# Side-chain edits in a minibinder designed against Amoebiasin-1

The target was Amoebiasin-1 from *Entamoeba histolytica*.

Target sequence: MSLTEDNNNTTITIAKGENKEIILHGNPTTGYSWVVDSCEGLSNTVEYVADQHAPGICGCGGKYHIKITGTQTGEGKIVLVYRRPWAPNANDRTFTLKVNVQ

Starting binder sequence: SLNMSDRKAYELIDKYIEKYKGFPDVKSVFEDFAKFPARELLEKVRLLKKILPQLPPDIREIFKNFADEIISILQ

This is the structural model for those sequences.
Amino acid sequence: MSLTEDNNNTTITIAKGENKEIILHGNPTTGYSWVVDSCEGLSNTVEYVADQHAPGICGCGGKYHIKITGTQTGEGKIVLVYRRPWAPNANDRTFTLKVNVQ
Amino acid sequence: SLNMSDRKAYELIDKYIEKYKGFPDVKSVFEDFAKFPARELLEKVRLLKKILPQLPPDIREIFKNFADEIISILQ
């Protein structure tokens, strides 16, 4: 089962080597994208998949698929931030997940 | 003070702002660039290029062309 924005600031438990997927909405035509700010005890990959919407110059957005895997037993954590890389802001949206790896 | 290349870069940024005034999300990206000091523009354009793979092709082309033009003016 995938995690979403509703799981922000929560804690989950996974086995070492177990995969989990985080799905976050974003719209890179605004210049904003979800990027990993920090990642401890986990490996990760990030893939953006655009939604299918109206034609033309239209920033309809899509979904960021962040796949995590427990790599070290103990307390892991991933922090994602939604930002323009050229203009980071202290108020940029974040997603934080604590991950107990067993 | 601005040299001739710096002035050309800001003229280009203003041209993109005007051209995309009907597309606020796209326009707002160029408005960020209008605010940077000239010495930072090349670095900021390099950061913009990092998101190009995530963009739909027509929007990717707009931002790529902008980035390449700024580089051509300021290199």
């Amino acid at each position: 089962m995938s995690l979403t924005e509703d799981n922000n600031n929560t804690t989950i438990t996974i086995a070492k080597g177990e995969n989990k997927e985080i799905i976050l909405h974003g719209n890179p035509t605004t210049g904003y994208s979800w990027v990993v700010d920090s990642c401890e005890g986990l490996s990760n990959t990030v893939e953006y998949v655009a939604d299918q919407h109206a034609p033309g110059i239209c920033g309809c957005g899509g979904k960021y698929h962040i796949k995590i895997t427990g790599t070290q037993t103990g307390e892991g954590k991933i922090v994602l931030v939604y930002r323009r890389p050229w203009a980071p802001n202290a108020n940029d949206r974040t997603f934080t997940l604590k991950v107990n790896v067993q | 003070s601005l040299n001739m290349s710096d002035r050309k870069a800001y003229e280009l940024i203003d041209k993109y702002i005007e051209k995309y005034k009907g597309f606020p999300d796209v326009k707002s990206v160029f408005e960020d660039f209008a605010k940077f000091p000239a010495r930072e523009l090349l670095e900021k354009v390099r950061l913009l290029k990092k998101i190009l793979p995530q963009l739909p092709p027509d929007i990717r082309e707009i931002f790529k062309n902008f980035a390449d033009e700024i580089i051509s003016i300021l290199q």

All structures were computed, and every statement about binding rests on a predicted score for the interface rather than a measurement.

## D32E, K50E and D58E

Adding D32E, K50E and D58E to the starting design was predicted to be strongly deleterious. Binder Asp32, in helix 2, had formed a salt bridge with target Arg84 and had both touched and hydrogen-bonded to target Trp86. Binder Lys50 had no stable partner, and binder Asp58 only grazed target Gly56 and Ile57. The mutant could not be placed reliably on the target, so the cause remained unresolved.

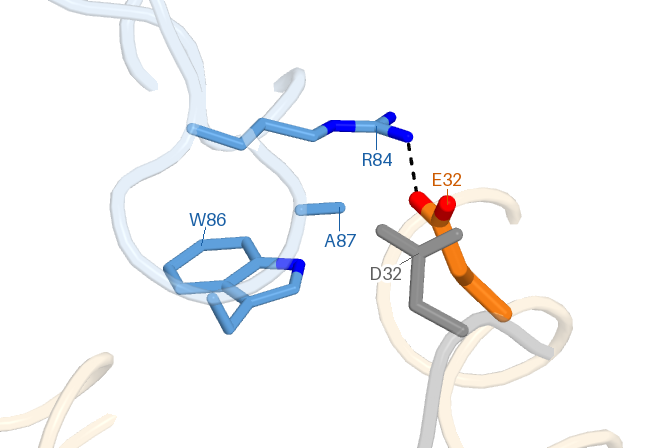
D32E is shown with the old side chain in gray, the new one in orange, and target Arg84, Trp86 and Ala87 in blue. In every panel, a dashed line is a polar contact in that particular model; a bond that most other predictions lack is treated as absent in the text.

## D32E and Q54E

With D32E and Q54E, predicted binding was greatly reduced relative to the starting design. Binder Gln54, in helix 3, had rested against target Pro28, Tyr48 and Tyr64, hydrogen-bonding to the last. The edits lengthened an acid at one contact patch and added a charge at another, but no dependable complex emerged to show which mattered.

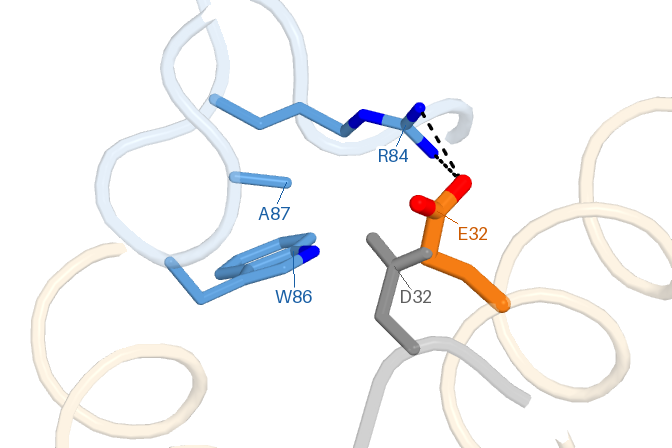
The binder's D32E edit appears with target Arg84, Trp86 and Ala87.

## K50E and Q54E

The K50E, Q54E mutant was far inferior by the score, and the starting design was retained. Its binding mode was uncertain. The edits put two glutamates a turn apart in binder helix 3, which may have been electrostatically unfavorable in this sequence.

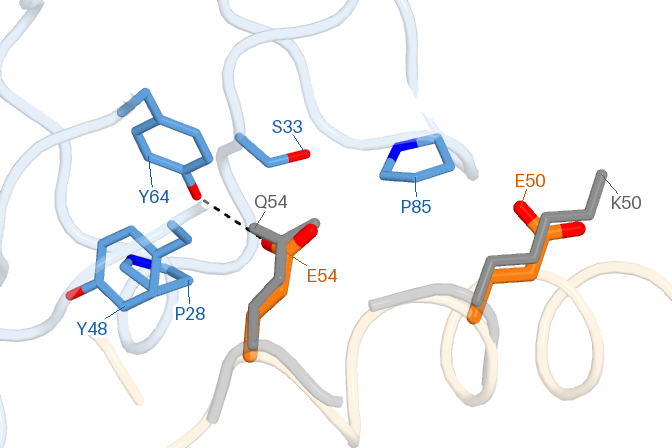
Q54E and K50E are drawn with target Pro28, Ser33, Tyr48, Tyr64 and Pro85.

## K15E, K49L and P56E

Together, K15E, K49L and P56E were predicted to be beneficial, and this mutant became the best design so far. Binder Pro56, in the loop after helix 3, had lain against target Thr29. The longer, polar glutamate instead hydrogen-bonded to target His53, while binder Phe23 gained contact with target Thr29. Binder positions 15 and 49 had no persistent target contact before or after. The new hydrogen bond was a plausible contributor, although the three edits were not separated.

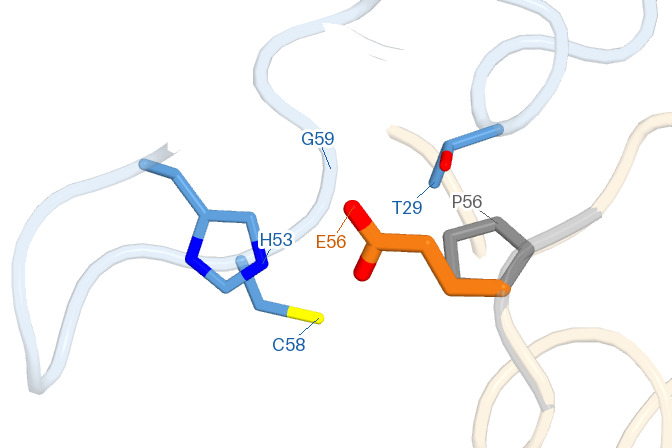
P56E is shown with target Thr29, His53, Cys58 and Gly59.

## D25H, D32W and E56L

The predicted effect of D25H, D32W and E56L on the best design so far was strongly negative. Three binder carboxylates were removed: Asp25 had contacted target Thr29 and Thr30, Asp32 had engaged target Arg84 and Trp86, and Glu56 had bonded to target His53. The mutant had no trustworthy placement. Tryptophan cannot form the salt bridge, nor leucine the side-chain hydrogen bond, so lost polar pairing was a likely factor.

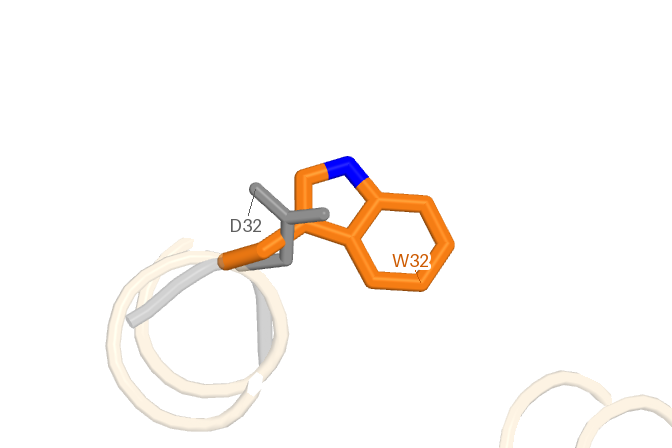
D32W is shown with the old binder laid onto the new pose, where no target residue is near enough to draw.

## L41I, I51M and E56P

Predicted binding was sharply reduced by L41I, I51M and E56P. Binder Met51 touched the same target residues as the isoleucine had (Gly31, Pro85 and Trp86), and binder position 41 stayed out of contact. Restoring binder Pro56 exchanged the hydrogen bond to target His53 for contact with target Thr29.

Elsewhere, binder Phe23 lost target Thr29, and binder Gln54 lost its packing against target Tyr64. New hydrogen bonds from binder Asp25 and Gln54 to target Asn27 and Ser33, respectively, did not compensate. The reversal at position 56, a poorer fit of the flexible methionine, or both may have contributed.

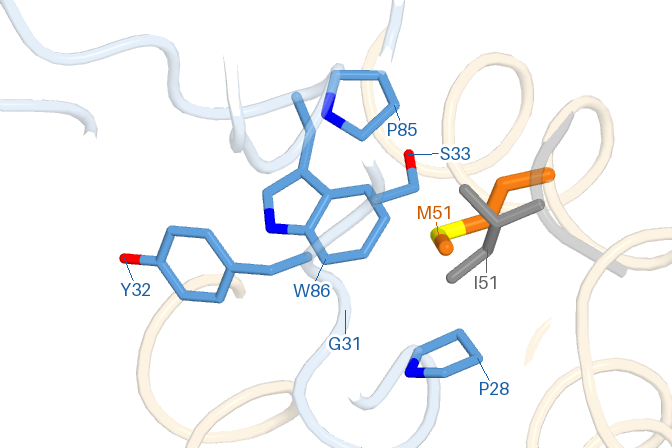
I51M appears with target Pro28, Gly31, Tyr32, Ser33, Pro85 and Trp86.

## D32E and Q54E on the Glu56 background

Applied to the best design so far, D32E and Q54E were predicted to be highly deleterious. The model gave no reliable arrangement, leaving the fate of the bonds to target Arg84, Trp86 and Tyr64 unknown. The three edits carried forward had not made this pair tolerable.

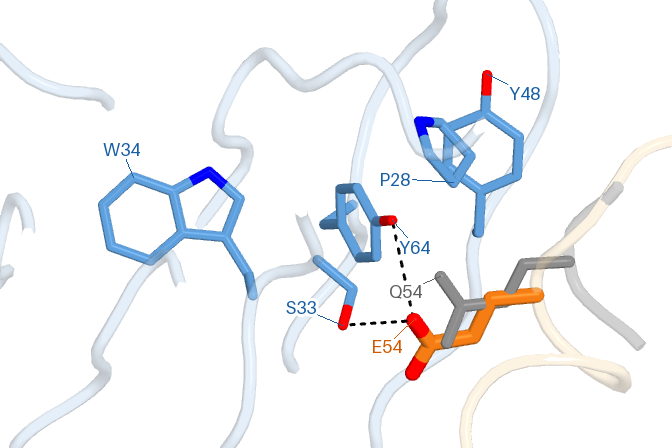
Q54E is drawn with target Pro28, Ser33, Trp34, Tyr48 and Tyr64.

## Q54W and F63S

Combining Q54W with F63S gave a mutant that was far inferior by the score, and its position on the target was undetermined. Tryptophan may have crowded the site that binder Gln54 had occupied beside target Pro28, Tyr48 and Tyr64. Binder Phe63, in helix 4, had only brushed target Thr29, but replacing its ring with a small polar group could also have loosened the binder's own packing.

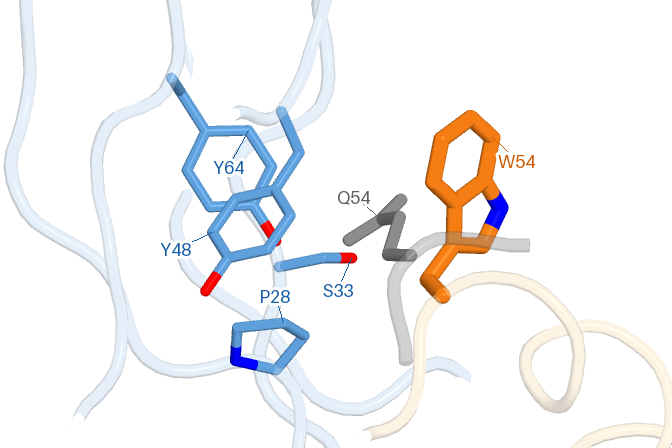
Q54W is shown with target Pro28, Ser33, Tyr48 and Tyr64.

## Q54E and F63Y

Q54E and F63Y improved predicted binding, and both were carried forward. Binder Glu54 preserved the glutamine's contacts with target Pro28, Tyr48 and Tyr64, including the hydrogen bond to Tyr64. Binder Tyr63 kept an aromatic ring and added a hydroxyl, forming a hydrogen bond to the backbone of target Thr29. Binder Glu56 also gained contact with target Cys58.

Because Q54E had appeared in three much poorer mutants, the tyrosine was the more plausible source of the gain. Neither edit was tested alone, however.

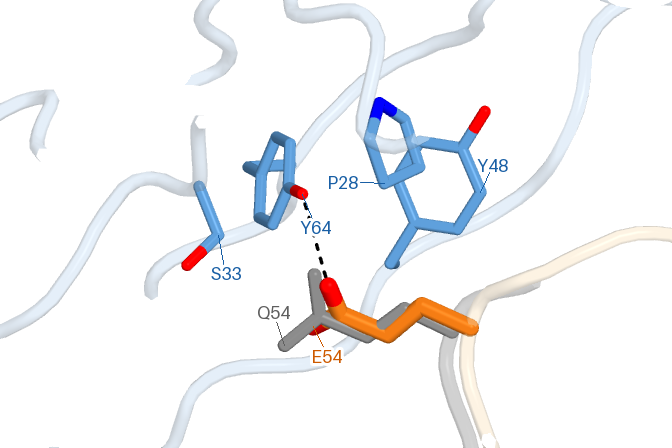
The Q54E edit appears alongside target Pro28, Ser33, Tyr48 and Tyr64.

## D32E and K50E

On the new best design so far, D32E with K50E was predicted to be neutral, and neither was kept. Binder Glu32 maintained the salt bridge to target Arg84 and the hydrogen bond to target Trp86, although it now leaned on the arginine instead of the tryptophan. Binder Glu50 made only marginal contact with target Pro85. Both edits had earlier accompanied large losses, suggesting that their tolerance depended on the surrounding sequence.

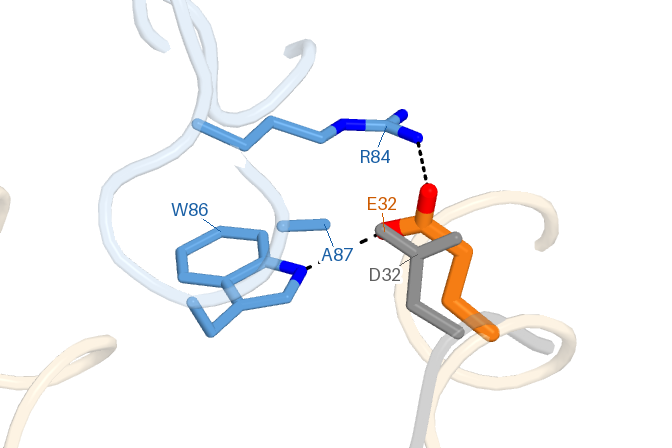
D32E is drawn with target Arg84, Trp86 and Ala87.

## V29L, D32Q and K44W

V29L, D32Q and K44W had a large negative predicted effect. All three original binder residues had bordered target Trp86, and binder Lys44 had also hydrogen-bonded to its backbone. No credible complex was obtained. Added bulk around the target tryptophan and loss of the charge facing target Arg84 were both reasonable explanations.

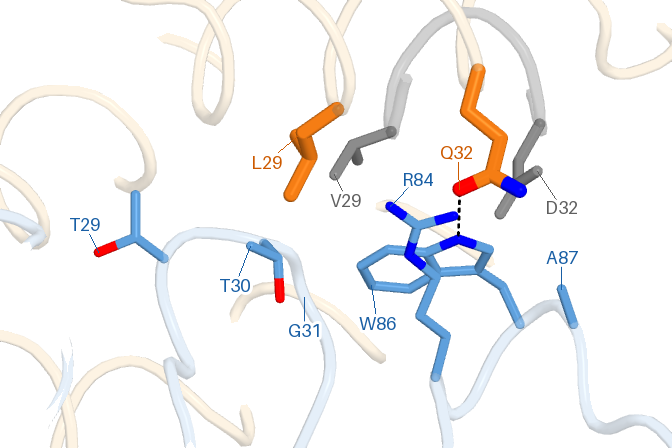
D32Q and V29L are shown with target Thr29, Thr30, Gly31, Arg84, Trp86 and Ala87.

## D25T, D32W and E56D

The mutant carrying D25T, D32W and E56D showed greatly reduced predicted binding and could not be positioned with confidence. In the best design so far, binder Asp25 touched target Thr30, while binder Glu56 lay against target Cys58 and hydrogen-bonded to the backbone of target Gly59. Aspartate may have been too short to do the same, and D32W again removed the acidic partner of target Arg84.

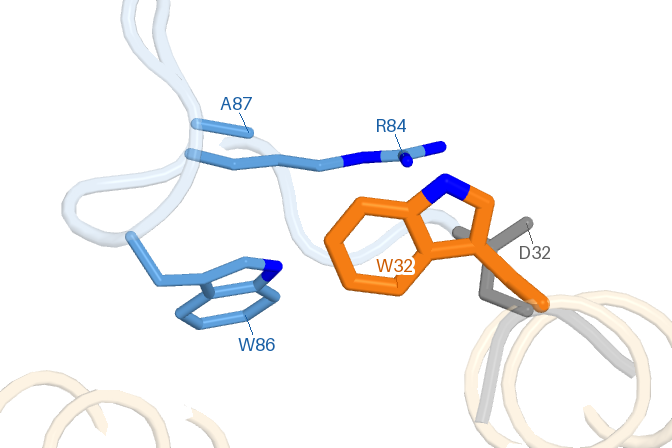
D32W appears with target Arg84, Trp86 and Ala87, with the old binder laid onto the new pose.

## D32E and D58E

Predicted binding was essentially unchanged by D32E and D58E, which were not adopted. Binder Glu32 again held the salt bridge to target Arg84 and the hydrogen bond to target Trp86, consistent with either acid serving in this background. Binder Glu58 came into slight contact with target Cys58, and binder Glu56 gained a hydrogen bond to target His53, without a net benefit.

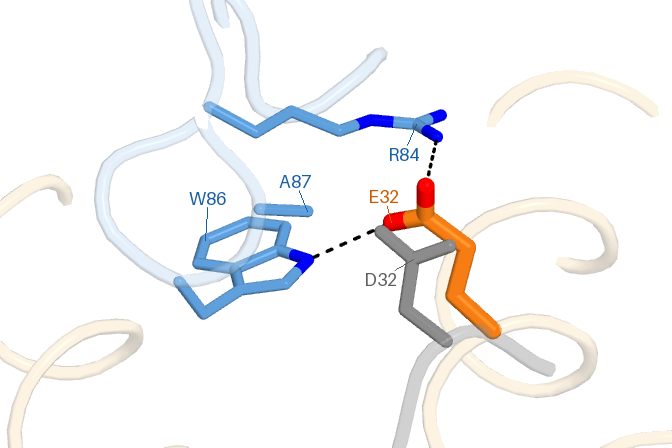
The D32E edit is shown with target Arg84, Trp86 and Ala87.

## D58E and E61K

Pairing D58E with E61K was superior by the score, making this mutant the best design so far. Neither position, both in binder helix 4, had previously made lasting target contact. Binder Glu58 now skimmed target Cys58, binder Lys61 remained without a target partner, and binder Glu56 gained the hydrogen bond to target His53.

The same contact gains had appeared in the neutral D32E, D58E mutant, so they did not explain the improvement. Keeping binder Asp32 may have helped, as may a favorable charge pairing between binder Glu58 and Lys61, about one helical turn apart.

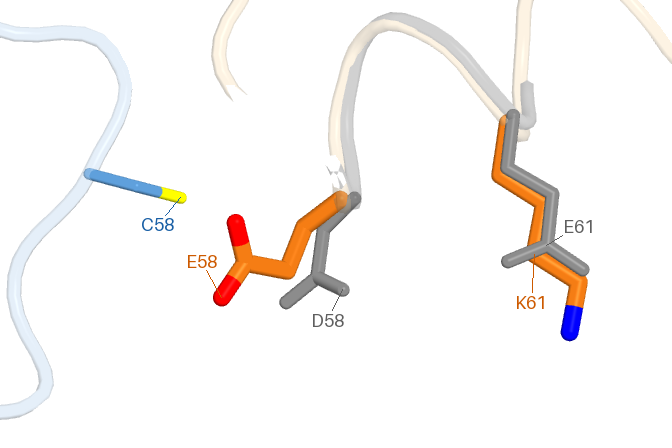
D58E and E61K are drawn with target Cys58.

## K44F, E54I and I59Q

The combination of K44F, E54I and I59Q was predicted to be strongly deleterious. Binder Phe44 still touched target Trp86 but lacked the lysine's hydrogen bond to its backbone. Likewise, binder Ile54 stayed against target Pro28, Tyr48 and Tyr64 but could not hydrogen-bond to Tyr64. Binder Gln59 put a polar group where isoleucine had met target Thr29 and Cys58, and also reached target Gly59.

Binder Glu56 lost its contact with target Cys58 and its bond to target Gly59, meeting target Ala50 instead, while binder Glu58 settled against target Cys58. The result suggested that nonpolar contact could not replace the lost hydrogen bonds, although no single edit could be blamed.

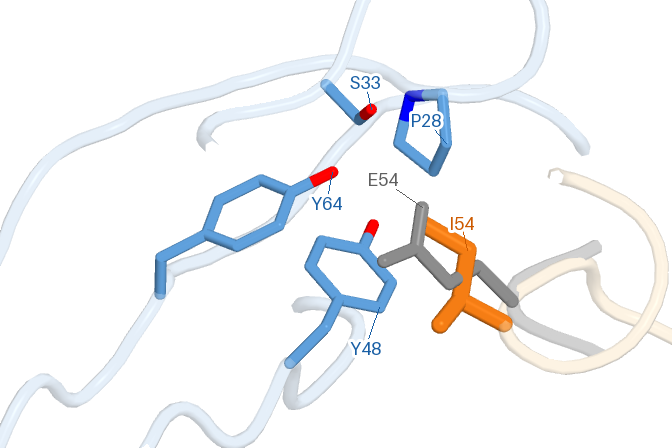
E54I is shown with target Pro28, Ser33, Tyr48 and Tyr64.

## V29L and D32Y

With V29L and D32Y, predicted binding fell far below that of the best design so far. Binder Leu29 kept contact with target Trp86. Binder Tyr32 lay against target Trp86 and Ala87 but made neither the salt bridge to target Arg84 nor the hydrogen bond to the tryptophan.

Binder Ser28 also lost its bond to target Arg84, and binder Glu56 its bond to target His53. A new hydrogen bond from binder Asp25 to target Asn27, and contacts from binder Glu56 and Glu58 to target Ala50 and Cys58, respectively, did not offset this. Depriving the arginine of both partners was the likeliest cause, although V29L may have contributed.

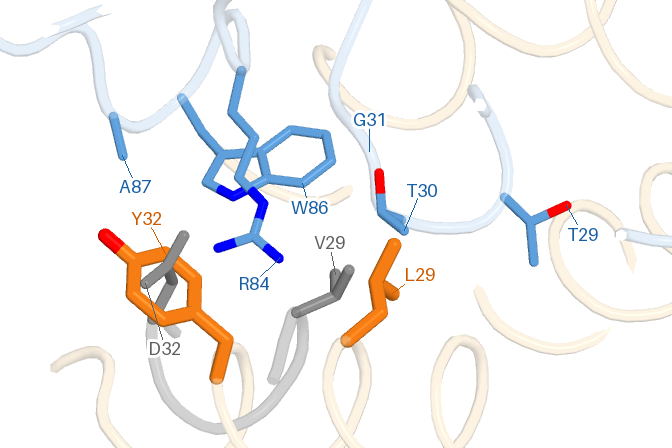
D32Y and V29L appear with target Thr29, Thr30, Gly31, Arg84, Trp86 and Ala87.

## K15E, K49L, Q54E, P56E, D58E, E61K and F63Y combined

The best design overall was the D58E, E61K mutant, which also carried K15E, K49L, P56E, Q54E and F63Y. It was far superior to the starting design by the score, and its interface was modelled with confidence.

Final binder sequence: SLNMSDRKAYELIDEYIEKYKGFPDVKSVFEDFAKFPARELLEKVRLLLKILPELEPEIRKIYKNFADEIISILQ

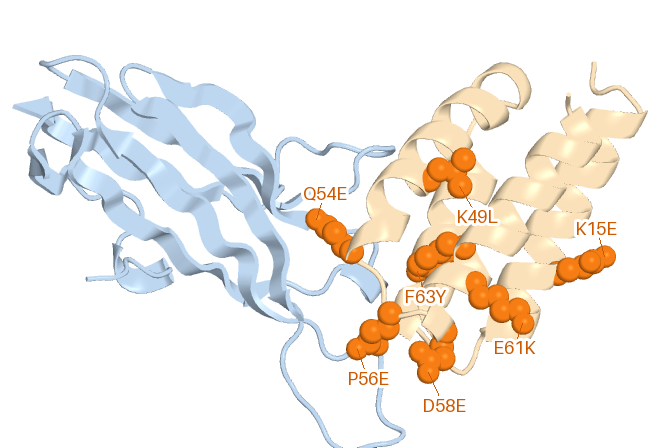
The whole final complex is shown with the target in pale blue, the binder in pale orange, and side chains that differ from the start as orange spheres.

The predictions favored a largely hydrophobic pocket around target Trp86, built from binder Val29, Phe33, Phe36, Leu47, Leu48 and Ile51. Polar partners completed it: binder Lys44 bonded to the tryptophan's backbone, and binder Ser28 and Asp32 held target Arg84. Every mutant lacking an acid at binder position 32 fared much worse, and glutamate was tolerated there only once Q54E and F63Y were both present.

Around target Pro28 and Thr29, the favored binder combined nonpolar contacts from its Phe23, Leu55 and Ile59 with hydrogen-bonding side chains. Binder Tyr63 reached the backbone of target Thr29, a polar residue at binder position 54 engaged target Tyr64, and the long binder Glu56 reached target His53 and Gly59.

The predictions disfavored mutants that added bulk around target Trp86 or put hydrophobic side chains in place of polar ones at binder positions 32, 44, 54 and 56. Since every mutant combined several edits, these position-specific preferences remained inferences.